The target is a NUDIX hydrolase from Bacillales.

Target sequence: MLSHIRVRAGALIMQDEALLMVKYDHPTRGVFYDFPAGGAEPGESLSETVLREAKEEANADVIVGPIAVVYEYVPQHNQKKYGSQHTLVMLFDCKLQASSVPSLPATPDPYEVDVVWLPLSQMHEVELYANIAPQLLDYVKQQRSIELIEEHTL

Starting binder sequence: DFFALLSSSSSDDARQVLDLYVTFLSYARLLREAAKRGNPAEAKRFARKARRSIERAADYSDDFSKELKEELEEEYRRILR

Predicted complex (target, then binder):
């Protein structure tokens, strides 16, 4: 194992009171939604991870902003609900570049069926991975973000 | 191997092992399809995802991880044929 905690970085993109989400239809888990996100690769900053994952999963070209939400999954505390990997997910507040039109990639990941704008008013009506709809709505309302300080900018 | 690991695992671990194996097979297939289309960016993406599954398999057993690695090497051989 390369690390005790796997770090994932993802894009929180809001437009017209809707969040850009990836829709999955899993044979045993059913339909759920997640942000465009994934694990940091060796030599990749978290900002670079967000850029790559937004493009790969949603055809979204983004400008990466501050950290909006940090979520920790500890398998032992959740009866391994989302598997055995201790994970730290960092969601970055991103904006679409002017010409970007998100869509389902030509070759989606397994069980990825759509890329959608999910209205904030519908957040409680769907299954999210992770189940953080109240925290997402609170972030959108309060906009209390944290600046990521990158060593190379000092 | 995969079947031995399933039979010796708890029901929760067996489900996770099965899901991991199916996920790996999906990425290996997508890798082959991307290579067939001549799309190196997609091939690189799906190869990365398959390797991630190999790393996760080691959490359950070294034999499982080795089995997935051998299957990925066989997939590369099919691509290069």
């Amino acid at each position: 194992m390369l690390s005790h905690i796997r770090v994932r970085a993802g894009a929180l993109i809001m437009q017209d009171e809707a969040l850009l989400m990836v829709k999955y239809d899993h044979p045993t888990r059913g339909v759920f939604y997640d942000f465009p996100a994934g694990g940091a690769e060796p030599g990749e900053s978290l900002s670079e991870t967000v850029l790559r994952e937004a493009k790969e999963e949603a055809n979204a070209d983004v400008i990466v902003g501050p950290i909006a939400v940090v979520y920790e999954y500890v398998p032992q505390h959740n009866q391994k609900k989302y598997g055995s990997q201790h994970t730290l997910v960092m969601l970055f507040d991103c904006k679409l570049q002017a010409s970007s039109v998100p869509s389902l990639p030509a070759t989606p990941d397994p069980y990825e069926v759509d890329v959608v704008w999910l209205p904030l008013s519908q957040m409680h009506e769907v299954e999210l991975y992770a189940n953080i709809a109240p925290q997402l709505l609170d972030y959108v309302k309060q906009q209390r973000s944290i600046e990521l300080i990158e060593e190379h900018t000092l | 191997d995969f079947f031995a690991l399933l039979s010796s695992s708890s029901s929760d671990d067996a489900r996770q092992v099965l899901d991991l194996y199916v996920t790996f097979l999906s990425y290996a297939r997508l890798l082959r399809e991307a290579a067939k289309r001549g799309n190196p960016a997609e091939a690189k993406r799906f190869a990365r995802k398959a390797r991630r599954s190999i790393e996760r398999a080691a959490d359950y057993s070294d034999d499982f991880s080795k089995e997935l690695k051998e299957e990925l090497e066989e997939e590369y051989r099919r691509i290069l044929r």

All structures and changes in binding here come from computation, not from measurement.

Is Q16→L/D19→R, in the binder's second helix, likely to hurt the interaction with the target? Yes, predicted binding falls. These swaps remove a polar amide and reverse a charge, but neither this design nor the starting one settles into a reliable pose, so contacts cannot say why. The start remains the template, the best design so far.

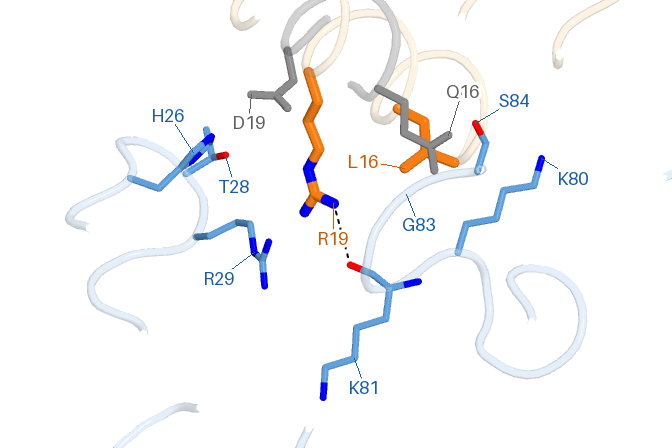
Q16→L/D19→R near target H26, K80 and K81, with old side chains gray, new ones orange and target residues blue. In every panel, a dashed line is a polar contact in that particular model; the discussion ignores those that don't recur across predictions.

Consider Y27→H/R52→E, in the binder's second and third helices. Does it raise, lower or preserve binding? It lowers it in the model. One ring shrinks and a positive charge turns negative, but with the pose still uncertain, neither swap can be blamed.

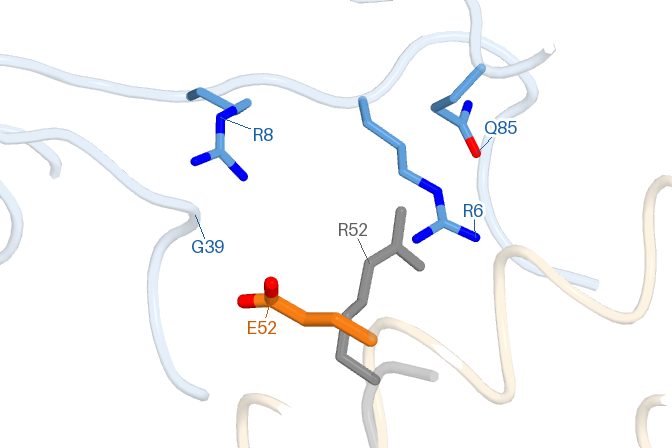
Binder R52→E with target R6, R8 and Q85.

Would you keep D13→S/Y60→L or drop it? Drop it; predicted binding suffers. The binder gives up an acid in its second helix and an aromatic ring in its third, again without finding a dependable pose.

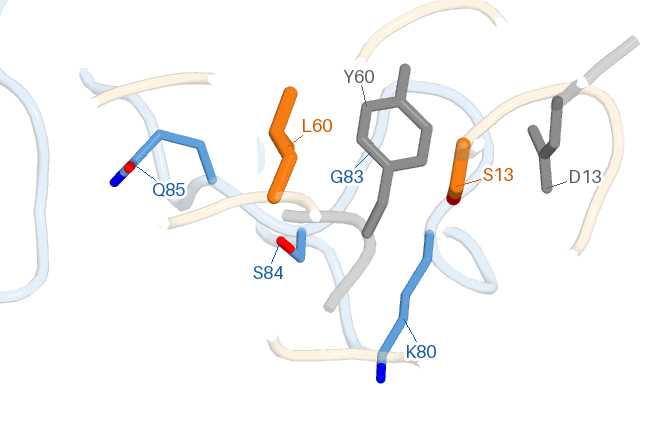
Y60→L/D13→S near target K80, S84 and Q85, with the old binder laid onto the new pose.

Would R45→L/F46→L weaken the interaction? Yes, it probably would, according to the prediction. Leucines replace a charge and a ring side by side in the binder's third helix, and no trustworthy contacts emerge to explain the decline.

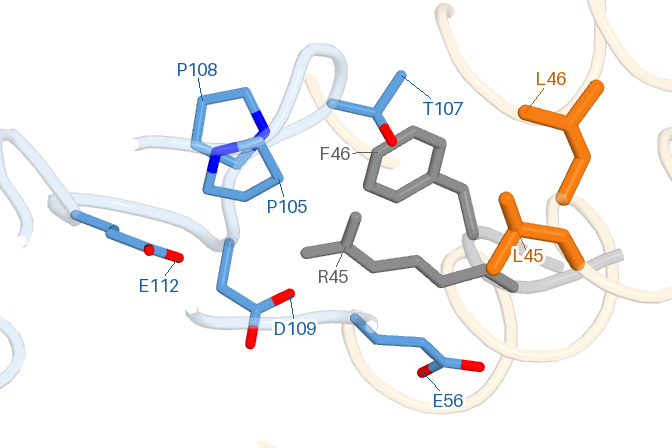
R45→L/F46→L with target E56, T107 and D109.

Take E42→D/R45→Y, in that same helix. Does binding rise, fall or hold? It is predicted to fall. This design also removes binder R45, but its pose is unresolved and a second swap again clouds the cause. The template is still the start.

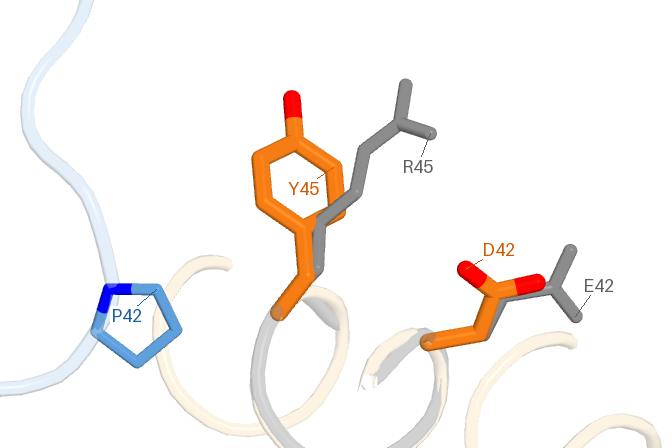
R45→Y/E42→D near target P42, with the old binder laid onto the new pose.

Should Y27→R/D59→T stay or go? It stays; predicted binding improves, and a well-defined pose appears. In the binder's second helix, R27 forms a salt bridge with target D109 and rests against target P110. In the third, T59 hydrogen-bonds to target S84 through both backbone and side chain, and packs against target S84 and Q85.

Arginine complements an acidic loop, while threonine offers a small polar loop residue both a hydroxyl and a packing surface. Either swap or both may settle the pose. This design becomes the template.

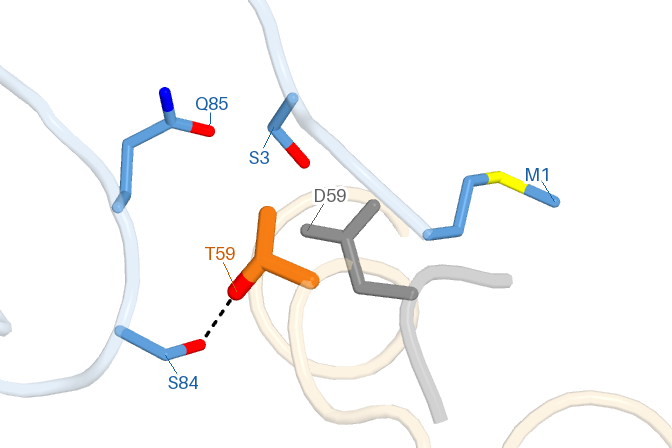
D59→T with target S84 and Q85.

Is V22→T/R56→W likely to harm the interaction? Yes, modelled binding weakens and the pose becomes uncertain. In the template, binder V22 only grazes target Y111, and binder R56 brushes target Y82 and S84. Such light contacts explain little, though threonine may destabilize the helix or tryptophan crowd the target's loop.

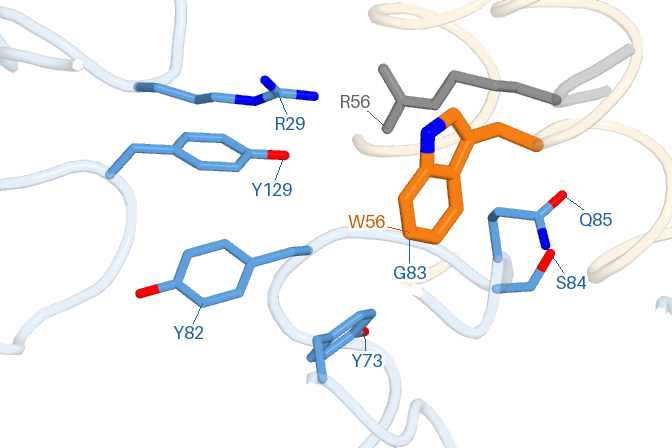
R56→W, laid onto the template's pose, near target Y82, S84 and Q85.

Consider R48→T/Y60→H. Does it strengthen binding, weaken it or leave it alone? It weakens it sharply in the prediction, leaving no reliable pose. Binder R48 makes a salt bridge with target E56 and lies against target E41 and R52, despite sharing the latter's charge. Binder Y60 rests on target S84. Threonine has neither arginine's reach nor its charge, and histidine offers a smaller ring, so both swaps may cost contact.

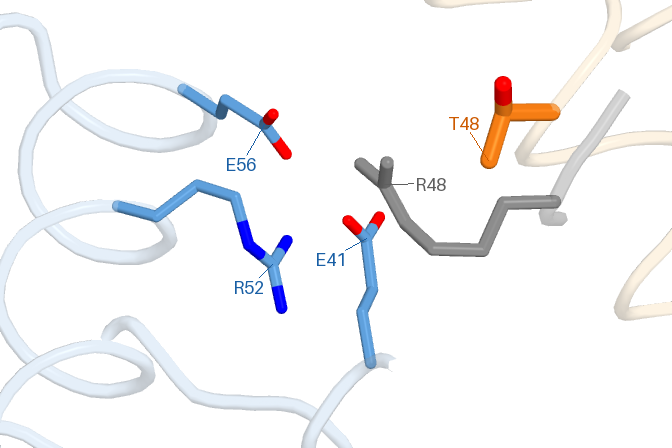
Binder R48→T with target E41, R52 and E56.

Would you keep or drop D19→S/E42→P? Drop it; predicted binding suffers badly and the pose is lost. The template's D19 hydrogen-bonds to target H26, which serine may be too short to reach. Binder E42 hardly meets target T107, but proline there could disturb the third helix.

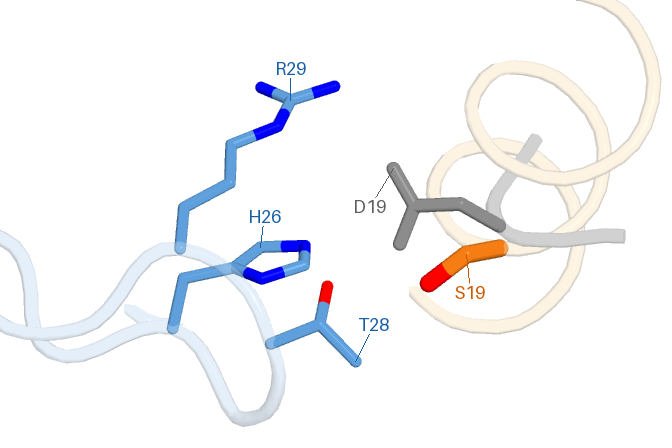
D19→S, laid onto the template's pose, near target H26, T28 and R29.

Might D19→W/Y60→E hurt the interaction? Yes, the computed loss is large, and no clear pose survives. Tryptophan cannot accept a hydrogen bond from target H26 as aspartate can, and glutamate removes the ring lying on target S84. Every replacement so far at binder 19 or 60 accompanies a decline, which suggests that the originals suit these spots, though none is tested alone.

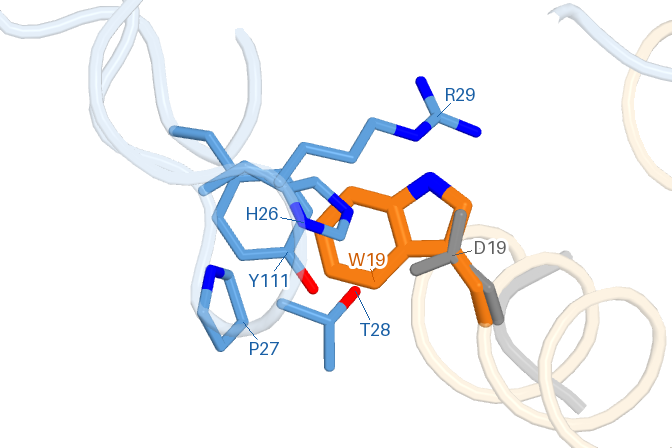
D19→W, laid onto the template's pose, near target H26, P27 and Y111.

Take K49→R/S61→Y. Does binding go up, go down or stay level? It is predicted to go far down, with the pose no longer dependable. Binder K49 pairs with target E57 and packs against target D109, while S61, in a binder loop, has no lasting target contact. Arginine keeps the charge, so its broader tip may fit poorly, or tyrosine may upset the loop.

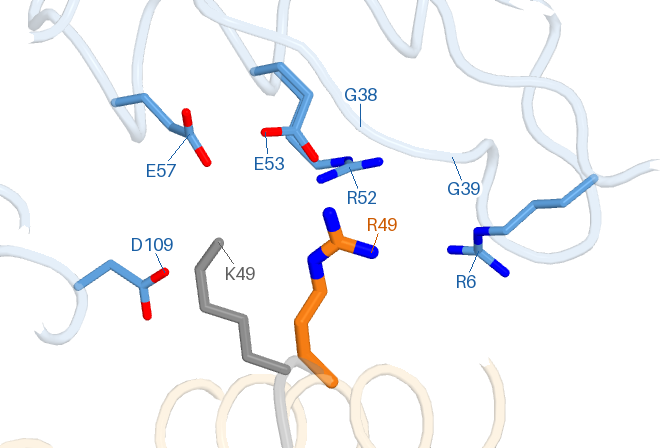
K49→R, laid onto the template's pose, near target E53, E57 and D109.

Is F46→L/R48→E/R56→F one to keep? No; modelled binding drops steeply and the pose dissolves. Binder F46 covers target T107 and D109, and leucine offers less surface. Binder R56 has only marginal contact to lose. The likeliest problem is binder 48, where glutamate would face target E56 with a like charge. As with threonine there, the salt bridge is gone, though neither design isolates that loss.

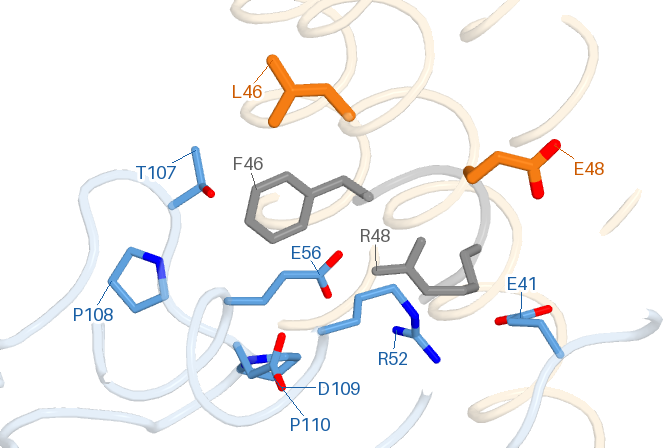
R48→E/F46→L with target E41, R52, E56, T107 and D109.

Is L20→I/T23→I likely to set the interaction back? No, it is predicted to help. In the binder's second helix, T23 only skims target Y111, whereas I23 packs against it, plausibly because a larger nonpolar side chain suits the aromatic ring. Binder 20 makes no persistent contact either way.

Elsewhere, binder L30 gains packing on target T107 and binder Y60 a hydrogen bond to the backbone of target S84, while binder E55 loses its salt bridge to target R6. This design is the new template.

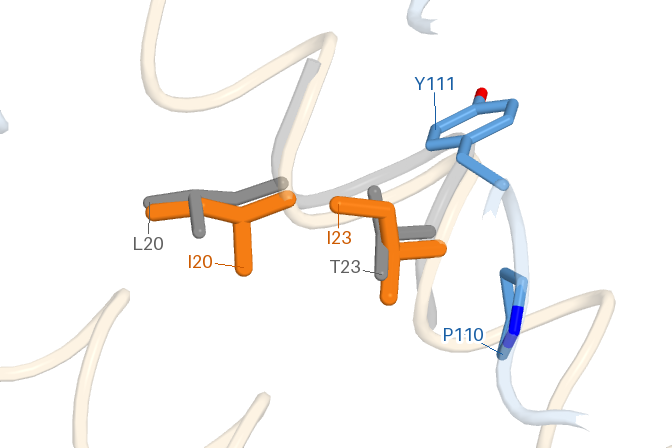
T23→I/L20→I with target P110 and Y111.

Consider D12→Q/S26→Q/R56→E. Does it raise, lower or preserve binding? It raises it in the model. Binder 12, previously without a stable partner, now hydrogen-bonds to the backbone of target Q79. Binder 26 keeps its packing on target P110 and adds packing and a hydrogen bond with target Y111. Glutamine's length and amide probably bring these partners within reach.

Binder 56 has no steady contact before or after, and binder E42 gains a hydrogen bond to target T107. The three swaps enter the template together, their shares of the gain unknown.

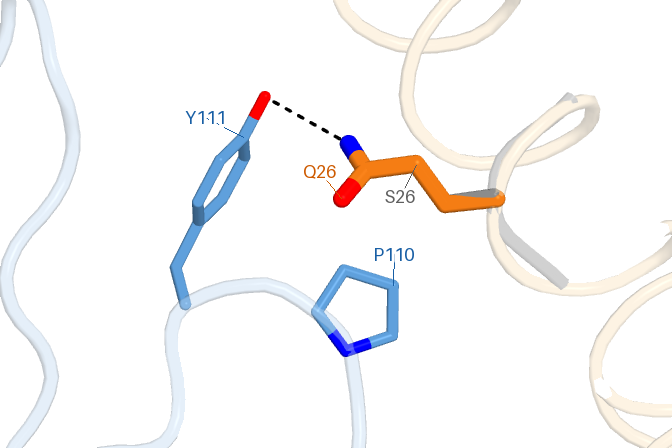
S26→Q with target P110 and Y111.

Would you keep L30→I/E42→L or drop it? Either way; predicted binding hardly shifts. Binder I30 leans on target T107 as leucine does, and binder 42 trades its hydrogen bond to that residue for packing. Binder R45 loses its bonds to target E57 and the backbone of target E56, so gains and losses may cancel. The template stays as it is.

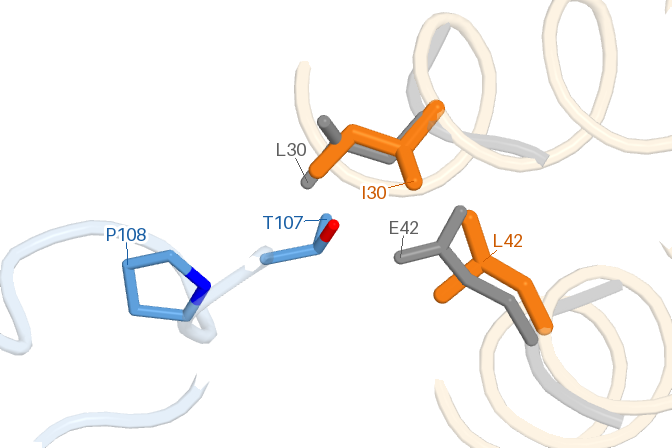
L30→I/E42→L with target T107 and P108.

Would R52→D/D62→E damage the interaction? No, it should help, by the prediction. Binder R52 presses against target R6, positive against positive. Aspartate keeps the packing and forms a salt bridge, which probably outweighs its new proximity to acidic target E41. Binder 62, in the fourth helix, has no regular contact in either form. Binder E56 now packs on target Q85, while binder E42 loses its bond to target T107.

The earlier design with R52→E fares worse, but it has a different companion swap and no settled pose, so the acids cannot be compared directly. R52→D/D62→E is carried forward.

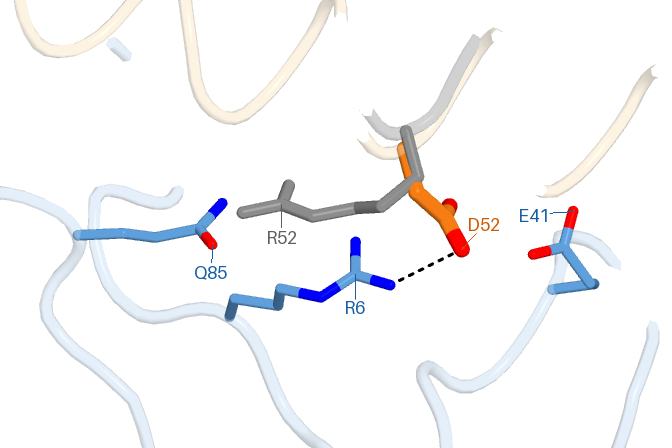
Binder R52→D with target R6, E41 and Q85.

This last design is the best overall, with a confident modelled interface and predicted binding far better than the start's. It carries D12→Q/L20→I/T23→I/S26→Q/Y27→R/R52→D/R56→E/D59→T/D62→E.

Final binder sequence: DFFALLSSSSSQDARQVLDIYVIFLQRARLLREAAKRGNPAEAKRFARKARDSIEEAATYSEDFSKELKEELEEEYRRILR

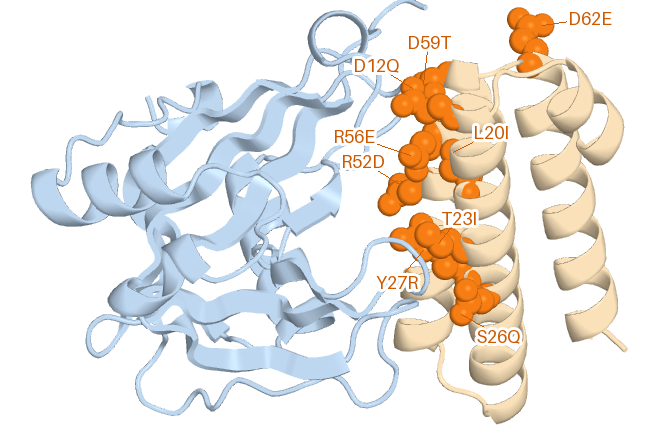
The final complex, with the target pale blue, the binder pale orange and side chains that differ from the start as orange spheres.

For this target, the predictions favor two binder helices with matched charges and close packing against its loops. Along the second helix, polar Q12, D13 and Q16 meet target Q79 and K80, and D19 hydrogen-bonds to target H26. Nonpolar I23 and long, polar Q26 cover target P110 and Y111, while positive R27 pairs with target D109.

Along the third helix, the models favor positive R45, R48 and K49 facing target E56 and E57, and acidic D52 and E55 facing target R6. Aromatic F46 rests on target T107, while binder E56, T59 and Y60 engage target S84 and Q85 through packing and, for the last two, hydroxyl-bearing side chains.

The predictions disfavor losing the positive charge at binder 48, replacing binder D19 or Y60, and placing a large aromatic at binder 56. Even conservative K49→R deserves caution. Since every design combines swaps, these are leads about individual positions, not proof.